The site on this target, an ACT domain-containing protein from an Actinomycetes bacterium, poses a mixed chemical problem. A largely nonpolar helix face lies beside an exposed strand, with charged residues, mostly acidic, around the rim. An antibody Fv must cover the greasy surface while compensating the polar groups it takes out of water. Every structure and binding effect described here is predicted by computation, and none is measured.

Target: MTIDPTASTTASVVEVYADDEVGRFARIAMILSGEGVDVTAARATTIGDRIVDVFYVQINGEKIEASEDVAELRHAIIDGLEDS

Starting Fv: VH: EVQLQESGPSLVKPSQTLSLTCSVTGDSISRNFWSWIRKFPGNKLEYMGYILNDETIYYHPSLKSRISITRDTSKNQYYLQLNSVTTEDTATYYCARIALDYWGQGTSVTVSS VL: DIVLTQSPATLSVTPGDSVSLSCRASQSVSKNFHWYQQKSHESPRLLIKYASTLQSGIPSRFSGSGSGTDFTLSINSVETEDFGMYFCQQFNSLPFTFGGGTKLEIK

The two are predicted to dock like this:
């Protein structure tokens, strides 16, 4: 999972690599909304034999660039994606 | 503060189309995922689907053939259409953000002849 | 579909009692699991997110625990304002599903 503030001029890009698309995409959407993160666009795409869920995100109309904000978002997503 | 408000008819005849509107204030529906949920008599809740935009929409499989969720960003509203209703569609309908942290007040819909 | 089974269906208590509500999933939902409260004539309110994280604005007498298939909502010293319906919800897999509810009522 990566968060890249440089991949878009208007948003940070969250990429999650996984083999299970349907449940994971909705789960990430749920987590982002619960963290107060705005999603401006999202898609699932296939790269090789992996599925990548891509979310374009902002807070208050801005990219998420501060290292502590990025770290907090990363932890929330990882915790929500952990298997039991 | 984000606020959501459902509106639409309280009575719909069988075989007709149920159409509901969710009006949103305090946030823009041009971003984020927006949901419809319904609560049947007997307290059974069903997650009906969500919309991000015209290309990213989810519908509950049992409703897929007759449900439509759309939006109008210029009015800051999103909509539910449910075709060919039966008495089994009698429920209170809620709109909510996908995280289910902000809900509308709910609108009671009865499907009856 | 993942089935969430709540027990008991009804829990009758006196204010001041401490109680636990159970929700059991038909398969693992990890911590992708929320608790909601719904009082009469109100919309559902998010209480506990991710099985154990208290939502902002919710009194600290509420707590949640569990992971995987067995989840518990605890209320320490029930207040009169706590009576109503409690629902669990999973968002691990589509379709998202809810439990049938537990009614917390005055004894």
């Amino acid at each position: 999972m990566t968060i890249d503030p440089t991949a878009s001029t208007t948003a940070s890009v969250v990429e999650v690599y996984a083999d299970d698309e349907v449940g994971r995409f909705a789960r990430i959407a749920m987590i982002l909304s619960g963290e107060g993160v705005d999603v401006t666009a999202a898609r699932a795409t296939t790269i090789g034999d992996r599925i990548v869920d891509v979310f374009y995100v902002q807070i208050n109309g801005e990219k998420i660039e501060a290292s502590e904000d990025v770290a907090e978002l990363r932890h929330a997503i990882i915790d929500g994606l952990e298997d039991s | 503060e984000v606020q959501l408000q459902e509106s639409g008819p309280s009575l719909v005849k069988p075989s007709q189309t149920l159409s509901l509107t969710c009006s949103v204030t305090g946030d823009s529906i041009s971003r984020n995922f927006w949901s419809w949920i319904r609560k049947f008599p007997g307290n059974k809740l069903e997650y009906m689907g969500y919309i991000l935009n015209d290309e990213t929409i989810y519908y509950h499989p049992s409703l897929k053939s007759r449900i439509s969720i759309t939006r109008d960003t210029s009015k800051n509203q999103y909509y539910l259409q449910l075709n060919s209703v039966t008495t089994e569609d009698t429920a209170t309908y809620y709109c909510a953000r996908i995280a289910l942290d902000y809900w509308g007040q709910g609108t009671s819909v009865t499907v009856s002849s | 579909d993942i089935v969430l089974t709540q027990s008991p269906a009804t829990l009758s208590v006196t204010p001041g009692d401490s109680v636990s509500l159970s929700c059991r999933a038909s398969q693992s939902v990890s911590k992708n699991f929320h608790w909601y409260q719904q009082k009469s004539h109100e919309s559902p309110r998010l209480l506990i997110k991710y099985a154990s994280t208290l939502q902002s604005g919710i009194p600290s007498r509420f707590s949640g625990s569990g992971s995987g298939t067995d989840f518990t909502l605890s209320i320490n010293s029930v207040e009169t304002e706590d009576f109503g319906m409690y629902f669990c919800q999973q968002f691990n897999s589509l379709p998202f599903t809810f439990g049938g509810g537990t009614k917390l009522e005055i004894k």

Numbering runs sequentially along each chain. Antibody residues are marked VH or VL, and unmarked residues belong to the target. Each mutant is built on the current lead, initially the starting Fv, and compared with it.

## Mutant 1

The swaps are VH Leu52→Lys + VH Arg97→Lys + VH Ala99→Phe + VL Ser28→Glu. VH Leu52 rests on Ala41 and Ala42, VH Ala99 touches Ser33, and VL Ser28 hydrogen-bonds to Ser84; VH Arg97 has no stable target contact.

The mutant scores far below the lead, with no reliable binding mode. Charge on a nonpolar patch and a bulky ring in alanine's place are both plausible causes.

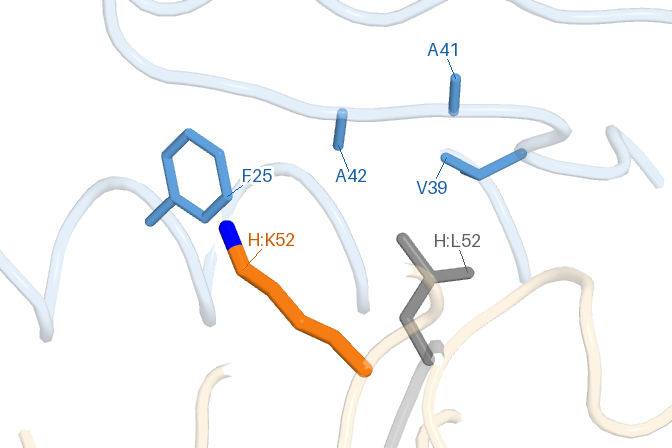
VH Leu52→Lys near Val39, Ala41 and Ala42, with the old side chain gray, the new one orange and target residues blue. Here and below, any dashes link polar atoms that lie close in one sampled model; the discussion ignores those that don't recur across predictions.

## Mutant 2

Next is VL Ser30→Asn + VL Phe91→Arg. The serine hydrogen-bonds to the Glu82 backbone, and the phenylalanine lies against Arg27 and Met30.

This pair lands far below the lead and cannot be placed with confidence. Arginine would probably repel Arg27 while removing the ring that covers Met30.

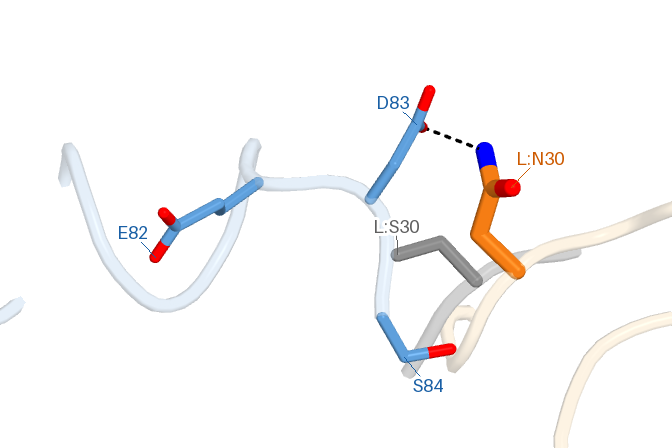
VL Ser30→Asn beside Glu82, Asp83 and Ser84.

## Mutant 3

VH Ala99→Val + VL Leu94→Glu alters the alanine at Ser33 and a leucine that covers Val22 and Ala26.

It scores far below the lead, and its placement is uncertain. Valine's branch may crowd the helix, or glutamate may lose water without finding a polar partner.

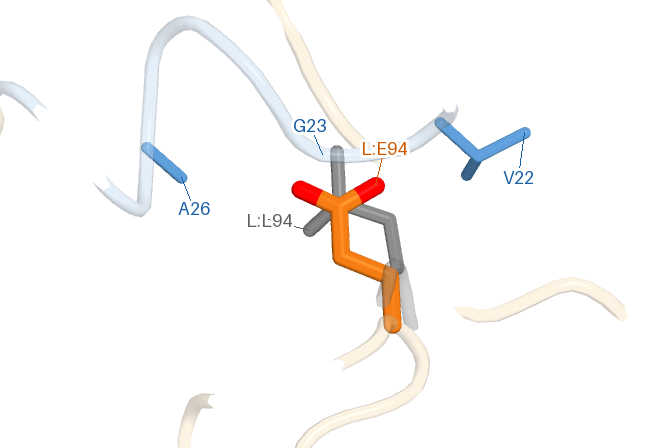
VL Leu94→Glu near Val22, Gly23 and Ala26.

## Mutant 4

VL Ser30→Thr + VL Phe91→Arg revisits the serine at Glu82 and the ring against Arg27 and Met30.

The score falls far below the lead's, with no dependable complex. Threonine retains a hydroxyl, so suspicion rests on the arginine shared with mutant 2, though it is never tested alone.

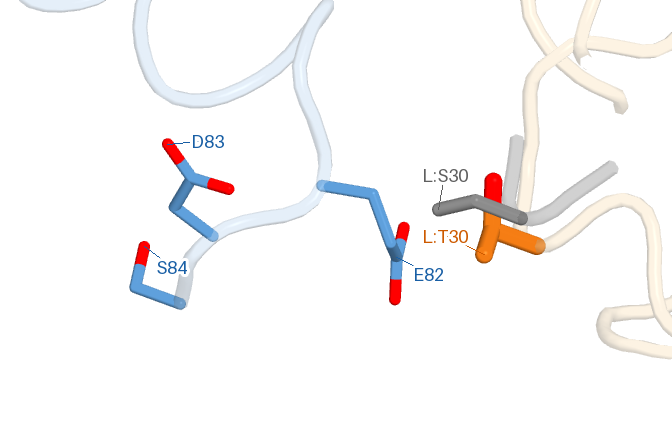
VL Ser30→Thr beside Glu82, Asp83 and Ser84.

## Mutant 5

Consider VH Arg31→Ser + VH Leu52→Phe + VL Tyr50→Asn + VL Leu94→Arg. VH Arg31 forms a salt bridge with Asp38, and VH Leu52 contacts Ala41 and Ala42. VL Tyr50 grazes Ile31 and Glu35, while VL Leu94 covers Val22 and Ala26.

The combination scores far below the lead and yields no trustworthy structure. Removing a salt bridge and charging a nonpolar contact could each be costly.

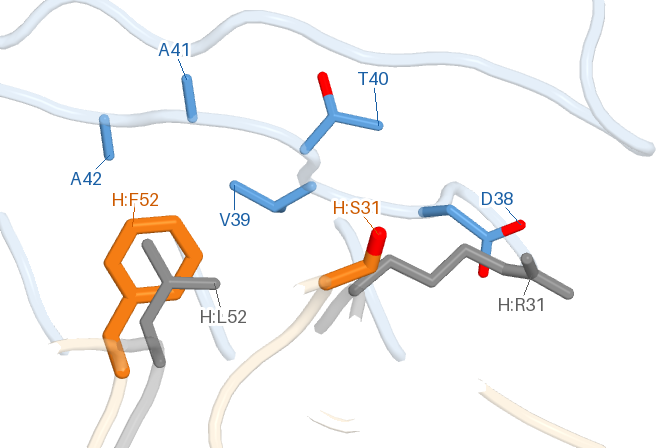
VH Leu52→Phe and VH Arg31→Ser along the strand from Asp38 to Ala42.

## Mutant 6

Here we have VH Asp54→Glu + VH Thr56→Ile + VL Asn92→Ser + VL Leu94→Asp. VH Asp54 makes no lasting contact, VH Thr56 touches Phe25, VL Asn92 hydrogen-bonds to Arg27, and VL Leu94 meets Val22 and Ala26.

The result is plainly below the lead. VH Glu54 remains unengaged and VH Ile56 still touches Phe25. VL Ser92 keeps only the backbone bond to Arg27, and VL Asp94 loses Ala26; these losses may explain the drop.

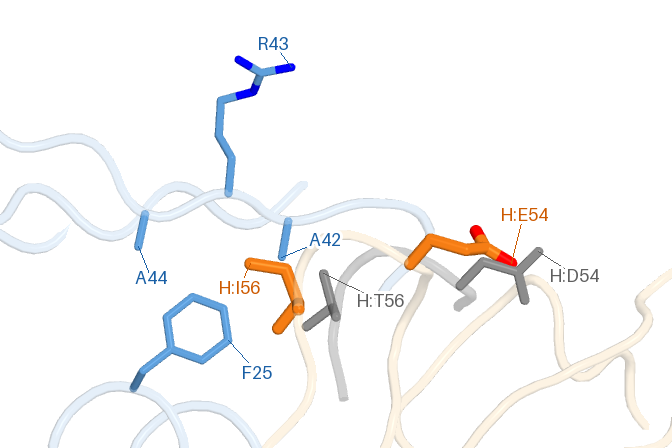
VH Thr56→Ile and VH Asp54→Glu near Phe25, Ala42, Arg43 and Ala44.

## Mutant 7

VL Phe91→Tyr + VL Phe96→Trp changes the ring against Arg27 and Met30 and the ring on Ala26.

This mutant scores above the lead and replaces it. The tyrosine keeps the old contacts, and the tryptophan also reaches Met30. VL His34 now meets Met30 as VH Ile98 leaves it, and VL Tyr50 engages Asp79. Fuller aromatic cover of the flexible methionine plausibly helps.

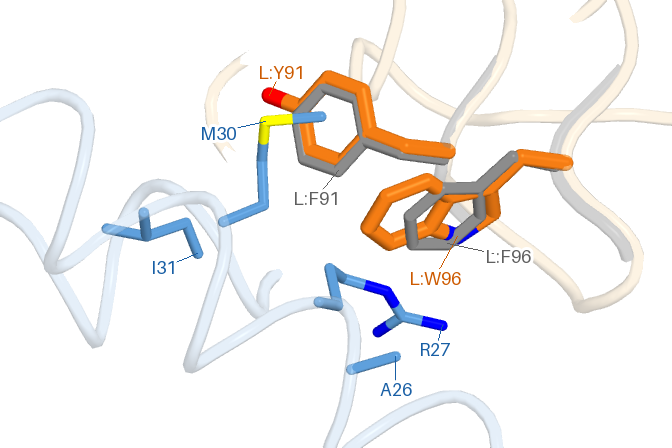
VL Phe91→Tyr and VL Phe96→Trp against Ala26, Arg27, Met30 and Ile31.

## Mutant 8

The pair is VH Thr56→Asn + VL Ser30→Arg. In the current lead, the threonine touches Phe25 and bonds to the Ala42 backbone; the serine bonds to the Glu82 backbone and touches Asp83.

It scores about level with the lead, which stays. The asparagine keeps Ala42 but loses Phe25. The arginine forms salt bridges with Glu21 and Asp83 but approaches the like-charged Arg27, and VL Ser28 releases Ser84. Gains and losses may cancel.

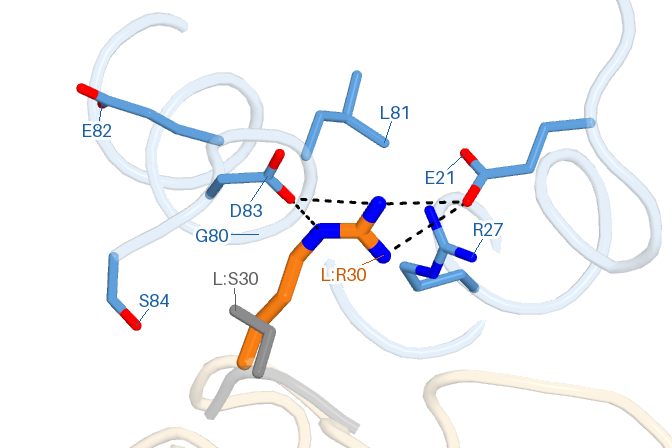
VL Ser30→Arg among Glu21, Arg27, Glu82 and Asp83.

## Mutant 9

In VH Arg31→Gln + VL Asn32→Leu, the outgoing arginine pairs with Asp38 and touches Thr40, while the asparagine lies against Arg27.

The mutant comes in below the lead. Leucine still touches Arg27. Glutamine preserves the packing and adds a backbone bond to Val39, but cannot form the salt bridge, a likely cost.

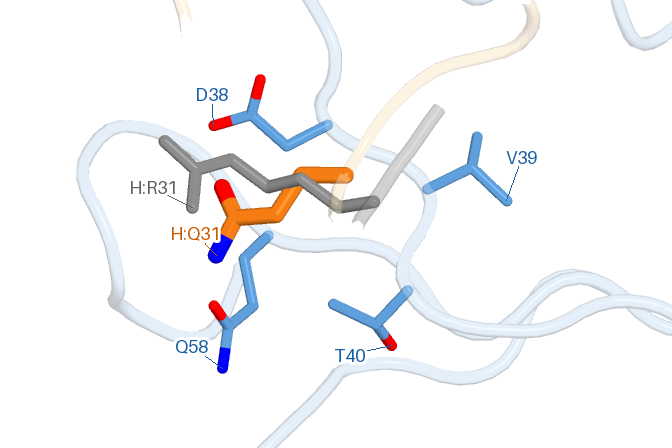
VH Arg31→Gln beside Asp38, Val39 and Thr40.

## Mutant 10

Now take VH Asn32→Pro + VH Tyr50→Glu. The asparagine hydrogen-bonds to Asp38 and the Val39 backbone, and the tyrosine covers Ala26.

These swaps score far below the lead, leaving the binding mode unresolved. Proline lacks both a backbone NH and a side-chain amide, so it may break the strand pairing; glutamate also seems ill suited to alanine.

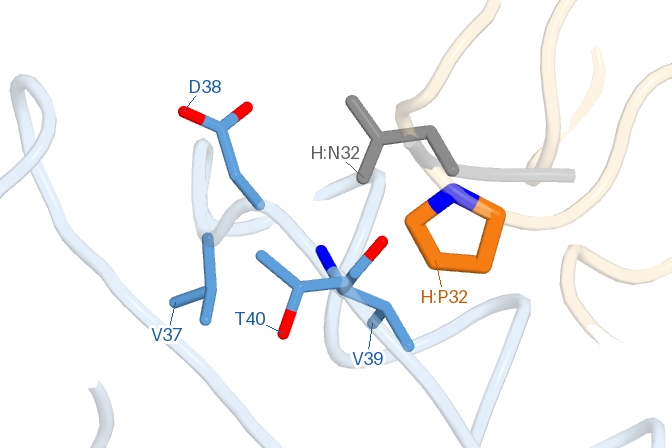
VH Asn32→Pro, superposed on the earlier design's pose, near Val37, Asp38 and Val39.

## Mutant 11

VH Phe33→Trp + VH Ala99→Ser replaces a ring seated among Phe25, Ala29, Val39 and Phe55, along with the alanine at Ser33.

The score drops far below the lead's. Serine gains a hydrogen bond to Ser33, but tryptophan misses Phe25, and VH Asn32 loses Asp38 and its backbone pairing with Val39. The larger ring may displace its loop from the strand.

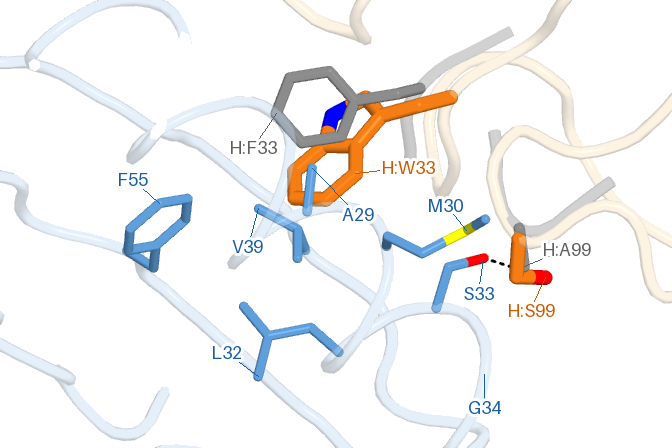
VH Phe33→Trp and VH Ala99→Ser near Ala29, Ser33, Val39 and Phe55.

## Mutant 12

With VH Leu52→Ile + VL Tyr91→Lys, we change the leucine on Ala41 and Ala42 and the ring on Arg27 and Met30.

Far below the lead, this mutant has no convincing placement. Isoleucine is the milder change, so the likelier cause is again positive charge beside Arg27.

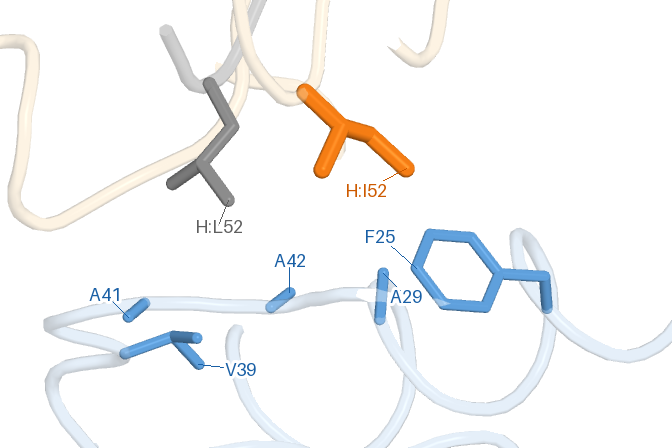
VH Leu52→Ile near Phe25, Val39, Ala41 and Ala42.

## Mutant 13

VH Leu52→Phe + VL Ser30→Arg alters the contact with Ala41 and Ala42 and the serine at Glu82 and Asp83.

It scores above the lead, and both swaps carry forward. Phenylalanine extends the packing to Val39, and arginine again bridges Glu21 and Asp83. VL Tyr50 trades its Asp79 hydrogen bond for bonds to Ile31 and Glu35. Broader strand coverage may help, though neither swap is isolated, and the ring also appeared in mutant 5.

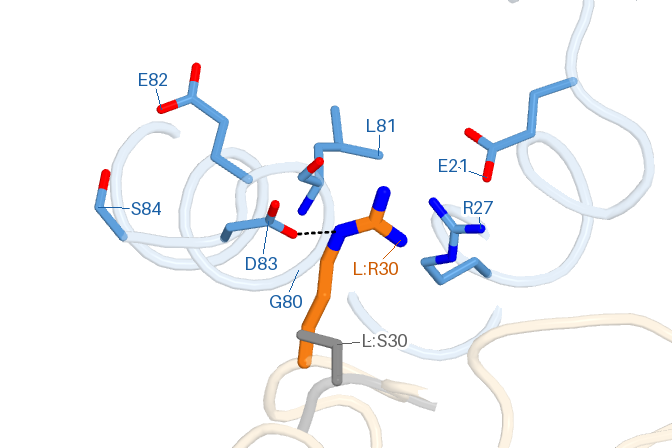
VL Ser30→Arg with Glu21, Arg27 and the stretch from Gly80 to Ser84.

## Mutant 14

The swaps are VH Asn32→Lys + VH Ile98→Met. The asparagine bonds to Asp38 and Val39, and the isoleucine touches Ala29.

The score is essentially unchanged, so neither is adopted. Lysine forms a salt bridge with Asp38, while VH Arg31 takes over backbone pairing with Val39. Methionine adds Met30 and Ser33. These gains may only offset the asparagine's lost hydrogen bonds.

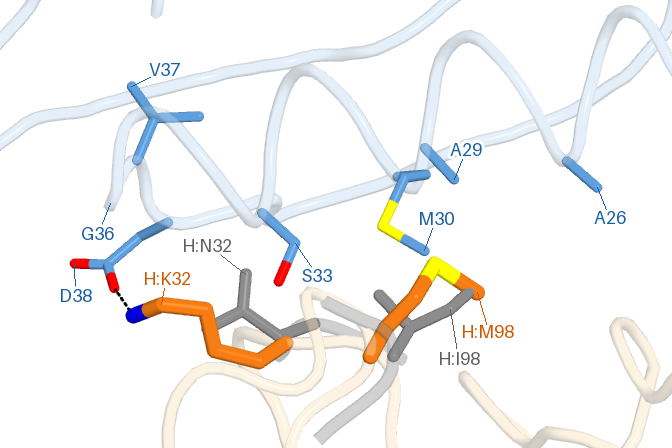
VH Asn32→Lys and VH Ile98→Met near Ala29, Met30, Ser33 and Asp38.

## Mutant 15

Consider VH Ile98→Met + VH Ala99→Gly + VL His34→Pro + VL Trp96→Phe. The old residues touch, respectively, Ala29; Ser33; Met30; and both Ala26 and Met30.

This set scores above the lead and succeeds it. VH Met98 spans Ala26, Ala29 and Met30, and its backbone bonds to Ser33. The glycine only brushes the helix, the proline has no stable contact, and the restored phenylalanine holds Ala26 and Met30. VL Tyr91 gains Ile31. Smaller neighbors may let the methionine settle in, but credit belongs to the set.

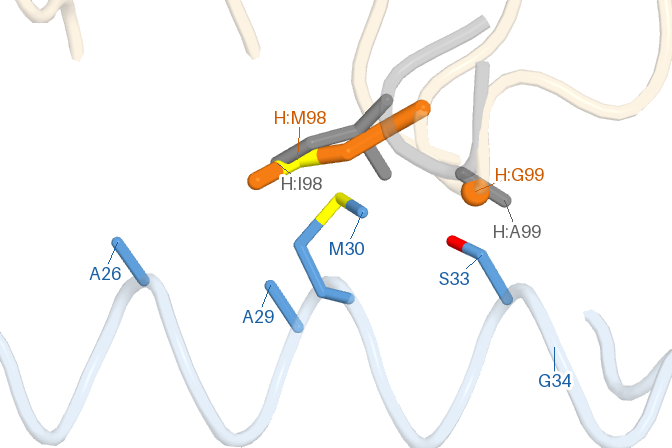
VH Ile98→Met and VH Ala99→Gly against Ala26, Ala29, Met30 and Ser33.

## Mutant 16

VH Asn32→Gln + VH Tyr50→His lengthens the amide at Asp38 and Val39 and shrinks the ring on Ala26.

The pair scores below the lead. Glutamine bonds instead to Ser33 and the Val37 backbone, and histidine scarcely reaches Ala26. VH Arg31 pairs with the Val39 backbone but loses its Asp38 salt bridge, suggesting that the longer amide shifts the loop.

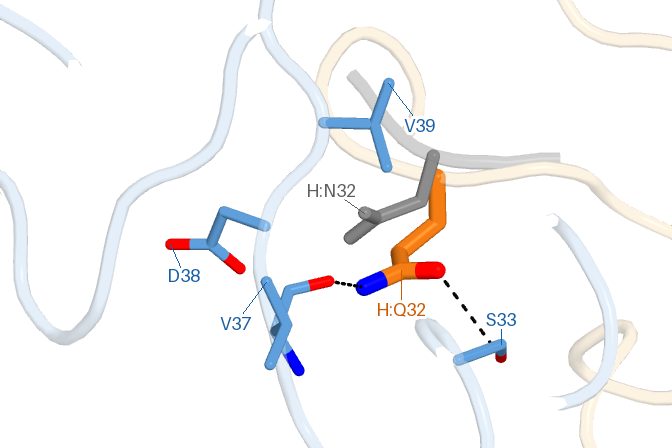
VH Asn32→Gln near Ser33, Val37, Asp38 and Val39.

## What the target wants

Mutant 15 is the best design, scoring far above the start with a confidently predicted interface. It carries VH Leu52→Phe + VH Ile98→Met + VH Ala99→Gly + VL Ser30→Arg + VL His34→Pro + VL Phe91→Tyr.

Final Fv: VH: EVQLQESGPSLVKPSQTLSLTCSVTGDSISRNFWSWIRKFPGNKLEYMGYIFNDETIYYHPSLKSRISITRDTSKNQYYLQLNSVTTEDTATYYCARMGLDYWGQGTSVTVSS VL: DIVLTQSPATLSVTPGDSVSLSCRASQSVRKNFPWYQQKSHESPRLLIKYASTLQSGIPSRFSGSGSGTDFTLSINSVETEDFGMYFCQQYNSLPFTFGGGTKLEIK

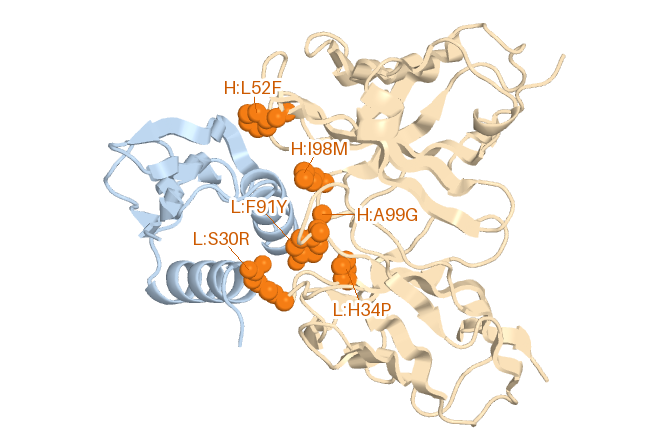
The final complex, with the target pale blue, the binder pale orange and side chains that differ from the start as orange spheres.

The predictions favor nonpolar and aromatic cover for the helix face around Ala26, Ala29 and Met30, supplied by VH Tyr50, VH Met98, VL Tyr91, VL Leu94 and VL Phe96. VH Phe33 fits between helix and strand, and VH Phe52 covers Val39, Ala41 and Ala42. At the rim, they favor VH Arg31 and VH Asn32 securing Asp38 and the Val39 backbone, and accommodate VL Arg30 between Glu21 and Asp83.

They argue against positive charge at VL 91, either charge at VL 94, anything larger than alanine at VH 99, tryptophan at VH 33, and losing the Asp38 salt bridge. Because swaps always come in groups, these preferences remain inferences.